Scientist: The target is an IS110 family transposase from Rhizobium.

Target sequence: MQGKVSFEEDAMPVVYAGVDVSKEWLDVHLHPLGESRRFSNDKTGIRQLKRLLARHRPKSIVMEATGKFHRPAHRSLWLDGFAVAVIDPLRARMFARACGYLAKTDRLDARFLALLAESLRPPAD

Starting minibinder: QSSLFRLVLENAKGKSKEEIERIADDVLRELREEYRKAEEAGKASGGYRRQFLWFARQIQEMRDYVLRNRQ

The predicted pose of the binder on its target:
Amino acid sequence: MQGKVSFEEDAMPVVYAGVDVSKEWLDVHLHPLGESRRFSNDKTGIRQLKRLLARHRPKSIVMEATGKFHRPAHRSLWLDGFAVAVIDPLRARMFARACGYLAKTDRLDARFLALLAESLRPPAD
Amino acid sequence: QSSLFRLVLENAKGKSKEEIERIADDVLRELREEYRKAEEAGKASGGYRRQFLWFARQIQEMRDYVLRNRQ
């Protein structure tokens, strides 16, 4: 008979995050929690993003390279020691196509990026 | 296995073995061409190459997983 184990910790899943970056927004999805949040893509929004990620402690975070728009968030997360991988958007869309995921647009969302973070278990950039 | 692999298996229902293989082969061909173009442009750093190899391996593993489990 195994010993008594805390239900809180036994029930806690490993969390993965996807961050969809645009000029104006940081869209975040936490898998498998199912939580989605939107923050501004500026100093204030990046701080809020980091607070959310620090609370949930995702094992891996995936973000698409969106020209220059992802760089402030990526650098800030990297400096704080988050395990973030930056994925080429064309490659991510090719992979999503192989998965049968893309149905409505060619744009990937934060939810798919979080699923990718789970599957890749990546080295960070 | 992972949530993504379960999603892929669900999306593959009703597809033949040949169709599943063709989709993976088409994506792998496009991925290799993208890498070749990046290499020609001088952008194929070690990190860029590692990510390419990662995606190629994942597509192959996903294909194999689906073929094993689709029945």

Colleague: All structures and binding outcomes here are predicted by computer, not measured in a laboratory.

Scientist: What do the binder edits E30Y, Y48Q and M62E do together?

Colleague: By the model, that design is far less likely to bind. E30 loses the charge that pairs with target R97, Y48 loses the ring against target R91, and an acid replaces M62 beside target A98 and C99. No reliable complex emerges, and no single edit can be blamed.

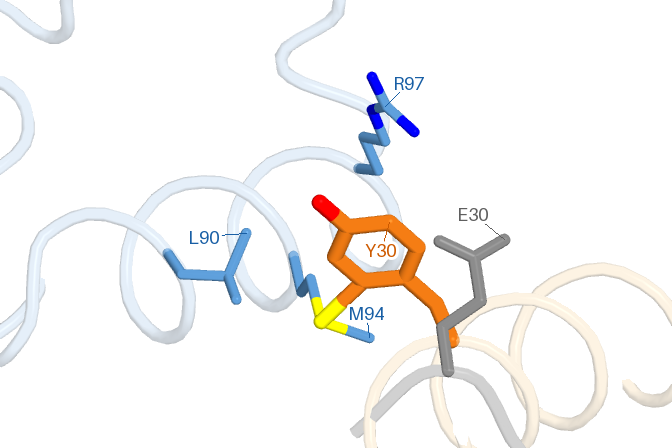
E30Y near target M94 and R97, with the old side chain gray, the new one orange and target residues blue. Only one of the repeated predictions is pictured each time, with dashes for its possible hydrogen bonds; a bond that most other predictions lack is treated as absent in the text.

Scientist: And W54Y, in the starting binder's third helix?

Colleague: Predicted binding is about as likely, so the start stays. Tryptophan lies against target L120 and P123. Tyrosine keeps the L120 contact and hydrogen bonds to the target backbone at S119 and L120, while binder S2 loses its bond to S119. The changes may cancel.

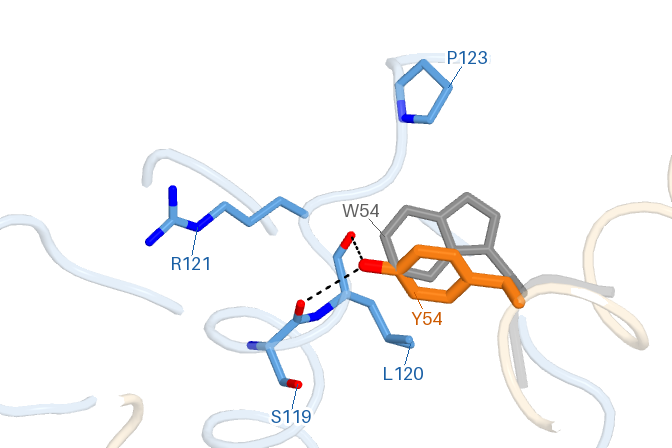
W54Y beside target S119, L120 and P123.

Scientist: What about E30Y, E34Q and F55M?

Colleague: Binding becomes much less likely in the model, which finds no dependable placement. The edits remove both acids that pair with target R97 and R91, plus a ring nestled among target I87, R91, F95, L116 and L120. Any of these losses could matter.

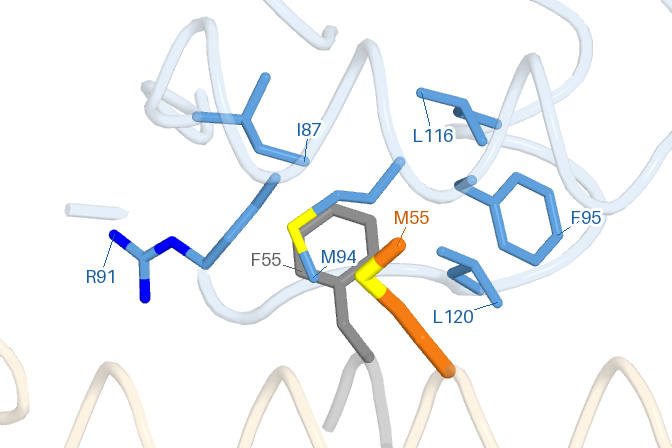
F55M among target I87, R91, F95, L116 and L120.

Scientist: How does L4W fare, in the first helix?

Colleague: The model rates it far less likely to bind. Leucine fits among target F95, C99, F112, L115 and S119. Tryptophan is probably too bulky there, though its own position is uncertain.

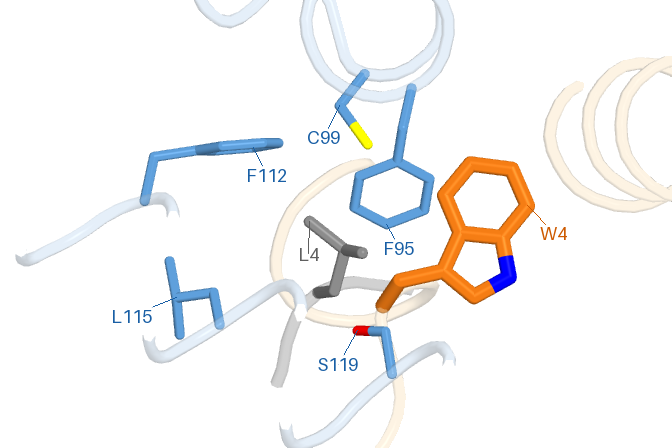
L4W among target F95, C99, F112, L115 and S119.

Scientist: And W54E?

Colleague: That is less likely to bind, by the model. Glutamate only grazes target L120, and binder S2 and Q51 lose contacts too. Since tyrosine is tolerated, this position seems to prefer an aromatic ring over the target's leucine.

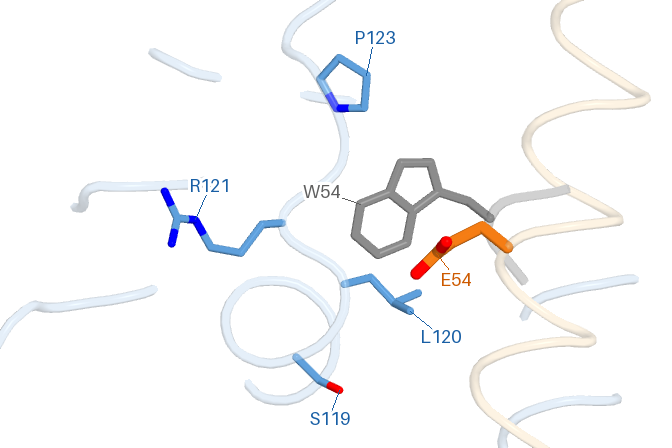
W54E beside target S119, L120 and P123.

Scientist: What happens with L4Y, E34V and Q51I?

Colleague: The predicted chance of binding drops sharply, with no trustworthy arrangement of the chains. Position 4 grows bulkier, E34 loses the charge facing target R91, and isoleucine cannot make Q51's hydrogen bonds to the target backbone at V86 and D88. Their separate costs are unknown.

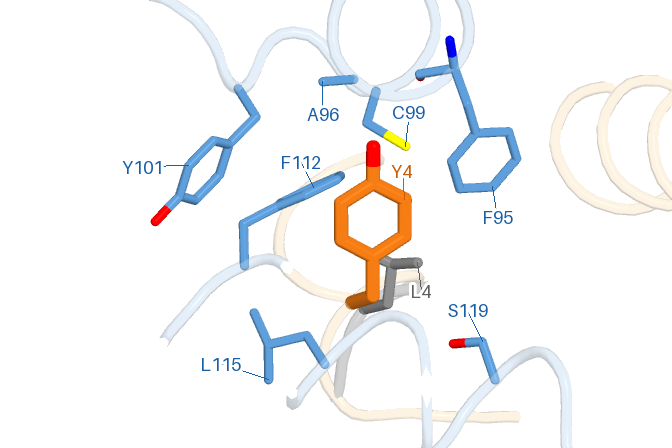
L4Y laid onto the earlier design's pose, near target F95, C99, F112 and L115.

Scientist: And S3A, E30G and F55G?

Colleague: These make binding far less likely in the model, leaving the complex unresolved. They strip away the hydroxyl that bonds to target H31 and E118, the acid facing target R97, and F55's ring. Two glycines may also destabilize the binder's helices.

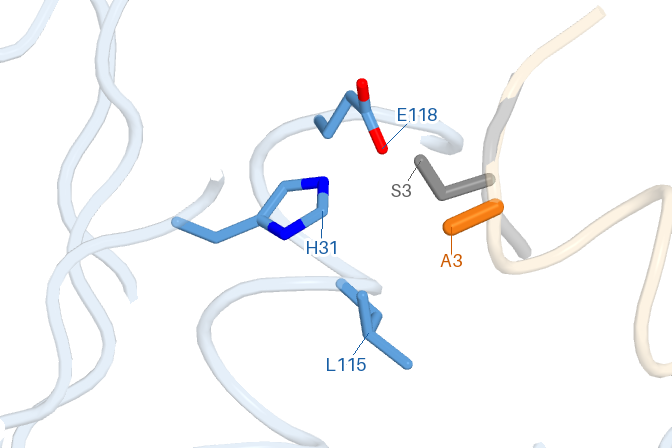
S3A near target H31, L115 and E118.

Scientist: What does Q58I do in the third helix?

Colleague: It lowers the modelled likelihood of binding. Both side chains rest against target F95 and L120, so the contacts don't explain the difference.

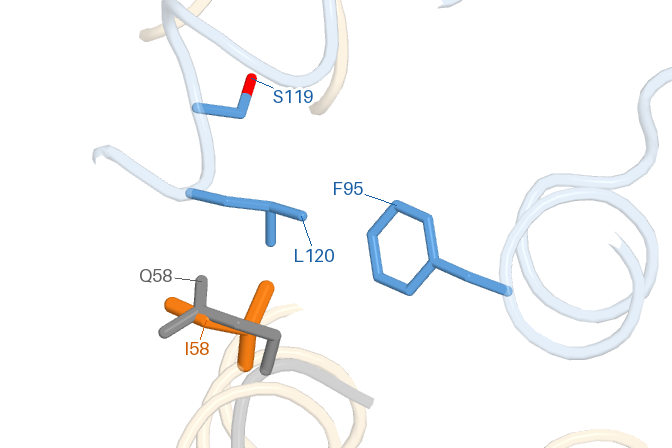
Q58I beside target F95, S119 and L120.

Scientist: And L31I, in the second helix?

Colleague: The design is predicted to be far less likely to bind. Leucine reaches target R91 and M94, isoleucine only M94. Nearby contacts shift: binder E34 leaves M94, and binder Q51 trades its bond to the target's V86 backbone for one to R91. Branching closer to the backbone may disturb this whole cluster.

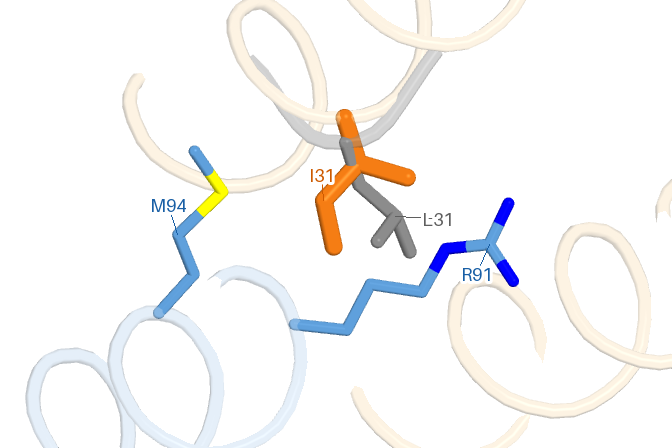
L31I beside target R91 and M94.

Scientist: What about Y48D, in the third helix?

Colleague: By the model it is more likely to bind, and it becomes the best design so far. Tyrosine leans on target R91, whereas aspartate forms a salt bridge with it and retains the backbone hydrogen bond. Charge pairing plausibly outweighs the lost packing, including that of binder L4 on target C99.

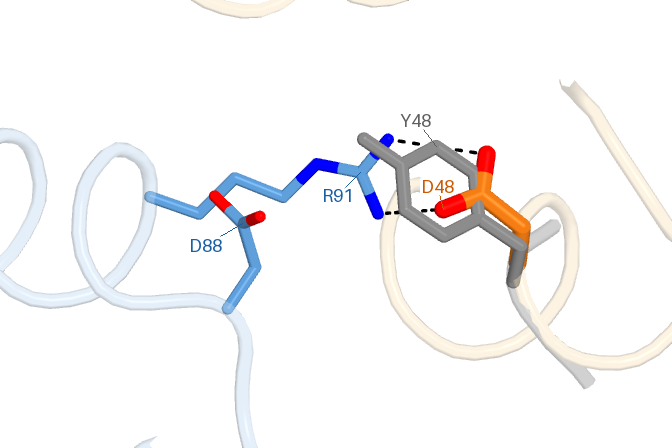
Y48D near target D88 and R91.

Scientist: With D48 in place, what does E34Y do?

Colleague: It raises the predicted likelihood of binding and is carried forward. Glutamate, on the second helix, pairs with target R91 but sits near the negative target D88. Tyrosine spreads across target D88, L90, R91 and M94, although binder D48 loses its backbone bond to R91. Broader packing and less repulsion probably repay the lost salt bridge.

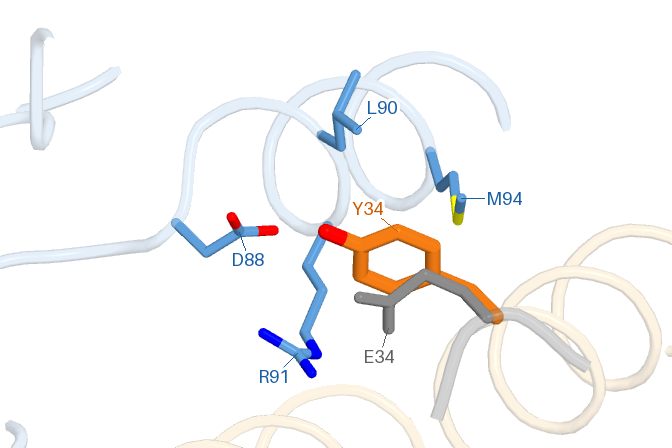
E34Y among target D88, L90, R91 and M94.

Scientist: And adding A12Y, F52H and Q58L?

Colleague: The model finds this more likely to bind, so all three join the best design so far. Unlike alanine, Y12 on the first helix reaches target A98 and hydrogen bonds to its backbone. H52, like phenylalanine, merely brushes target R91. L58 keeps contact with target F95 and L120 and replaces a hydrogen bond to target S119 with packing. Binder L7 and M62 lose contact with target Y101 and C99, respectively. No edit can be credited alone.

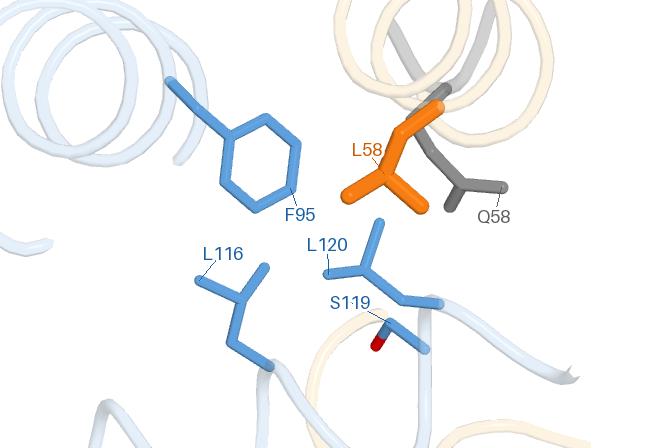
Q58L among target F95, L116, S119 and L120.

Scientist: How does Q51E fare on that design?

Colleague: Binding is much less likely, by the model. Glutamine touches target I87 and bonds to the target backbone at V86 and D88. Glutamate turns instead to target R91, and binder S3 loses a bond to target E118. The new salt bridge apparently cannot replace an amide, which both donates and accepts hydrogen bonds.

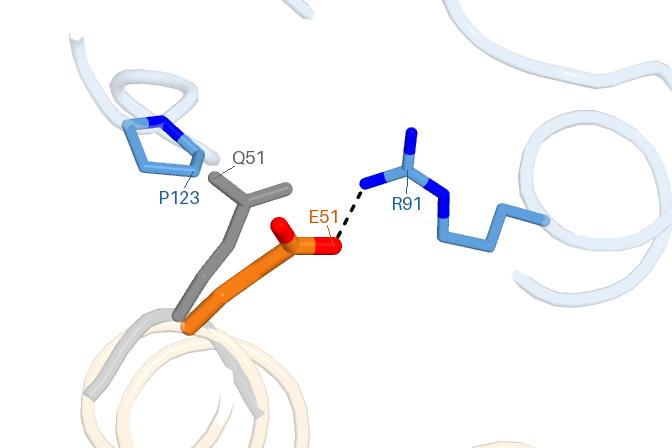
Q51E near target R91 and P123, with the old binder laid onto the new pose.

Scientist: What about L4F, F5L and L58G?

Colleague: Together they are predicted to make binding less likely. F4 gains target C99 and S119 but loses F112, and position 5 has no stable contact either way. G58 gives up most of leucine's packing on target F95, S119 and L120. That is a plausible cause, but it isn't isolated.

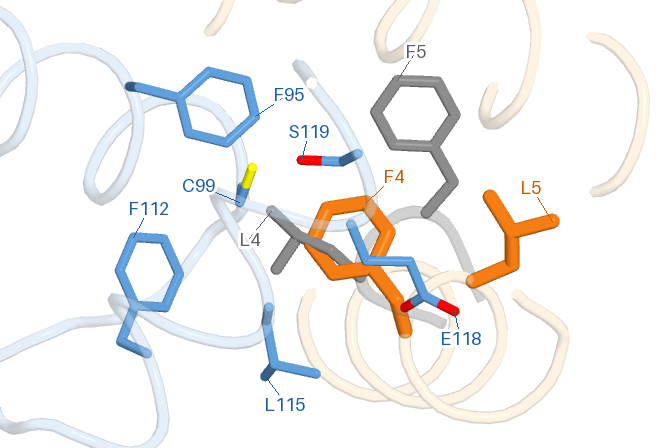
L4F and F5L with target F95, C99, F112, L115 and S119.

Scientist: And A24V, in the second helix?

Colleague: The modelled chance of binding hardly moves, so alanine stays. It has no lasting target contact, and valine only skims target A98. Extra packing by binder V27 and I59 brings no evident benefit.

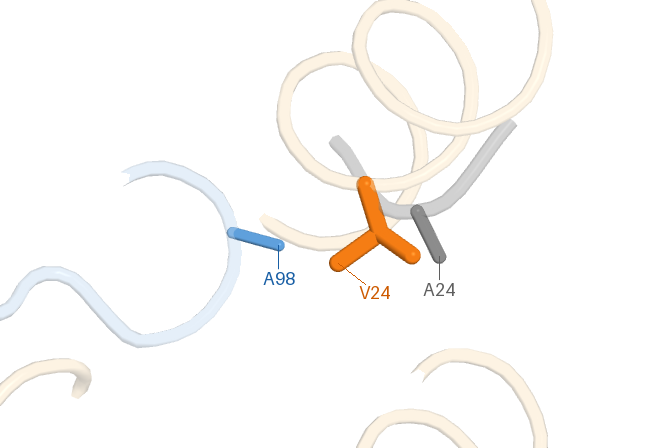
A24V near target A98.

Scientist: What does Q1S do at the binder's tip?

Colleague: It leaves binding about as likely in the model and isn't kept. Neither residue holds on to the target from this loop. Binder F55 loses contact with target I87 at no apparent cost.

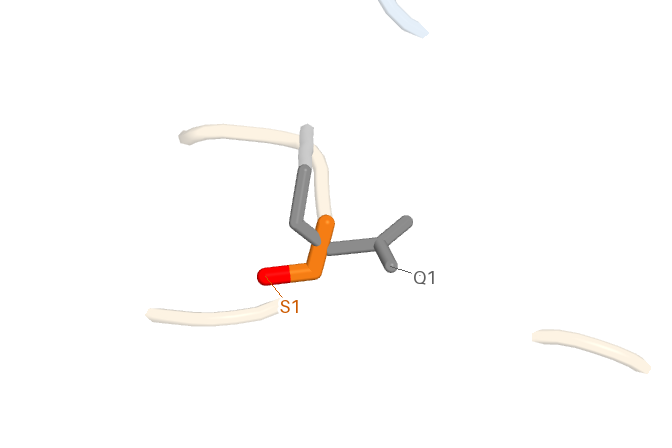
Q1S, with no target residue close enough to draw.

Scientist: And I59T, in the third helix?

Colleague: The predicted likelihood is essentially unchanged, and isoleucine stays. It rests on target F95, which threonine scarcely reaches, so that contact seems secondary.

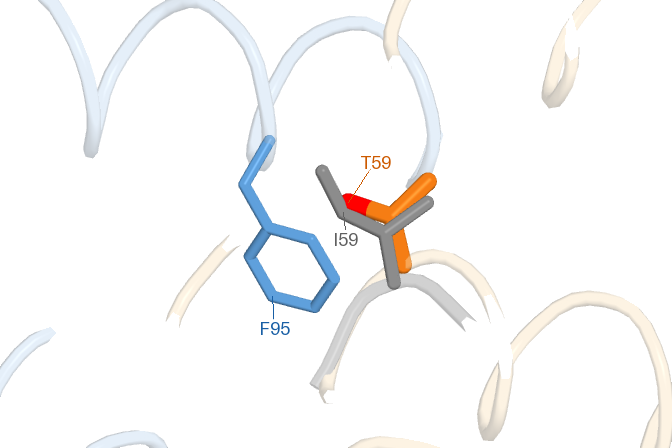
I59T beside target F95.

Scientist: Which design is best overall?

Colleague: The one carrying A12Y, E34Y, Y48D, F52H and Q58L. By the model it is far more likely to bind than the start, with a confidently predicted interface.

Final sequence: QSSLFRLVLENYKGKSKEEIERIADDVLRELREYYRKAEEAGKASGGDRRQHLWFARLIQEMRDYVLRNRQ

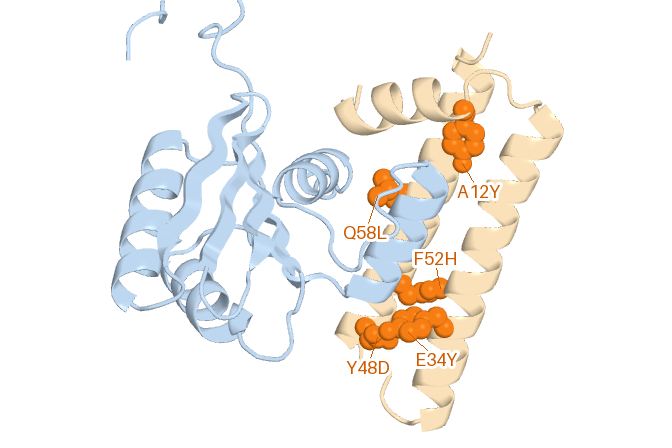
The final complex, with the target pale blue, the binder pale orange and side chains that differ from the start as orange spheres.

Scientist: What does this target want from a binder?

Colleague: The predictions favor well-fitted nonpolar side chains around target F95: leucine at binder position 4 and phenylalanine at 55, though F55 is only changed alongside other edits. Position 54 suits an aromatic ring over target L120. Y12, H52 and L58 are favored as a set.

Around target D88 and R91, they favor aspartate at binder position 48 for the salt bridge, tyrosine at 34 for broad packing, leucine at 31, and glutamine at 51 to bond with the target backbone. The best design also keeps binder S3 against target H31 and E118, and binder E30 against target R97, though neither is tested alone.

They argue against tryptophan at binder position 4, isoleucine at 31 or 58, and glutamate at 51 or 54. Shape and placement seem to matter as much as chemical class: an acid facing target R91 helps predicted binding from position 48, yet harms it from 51.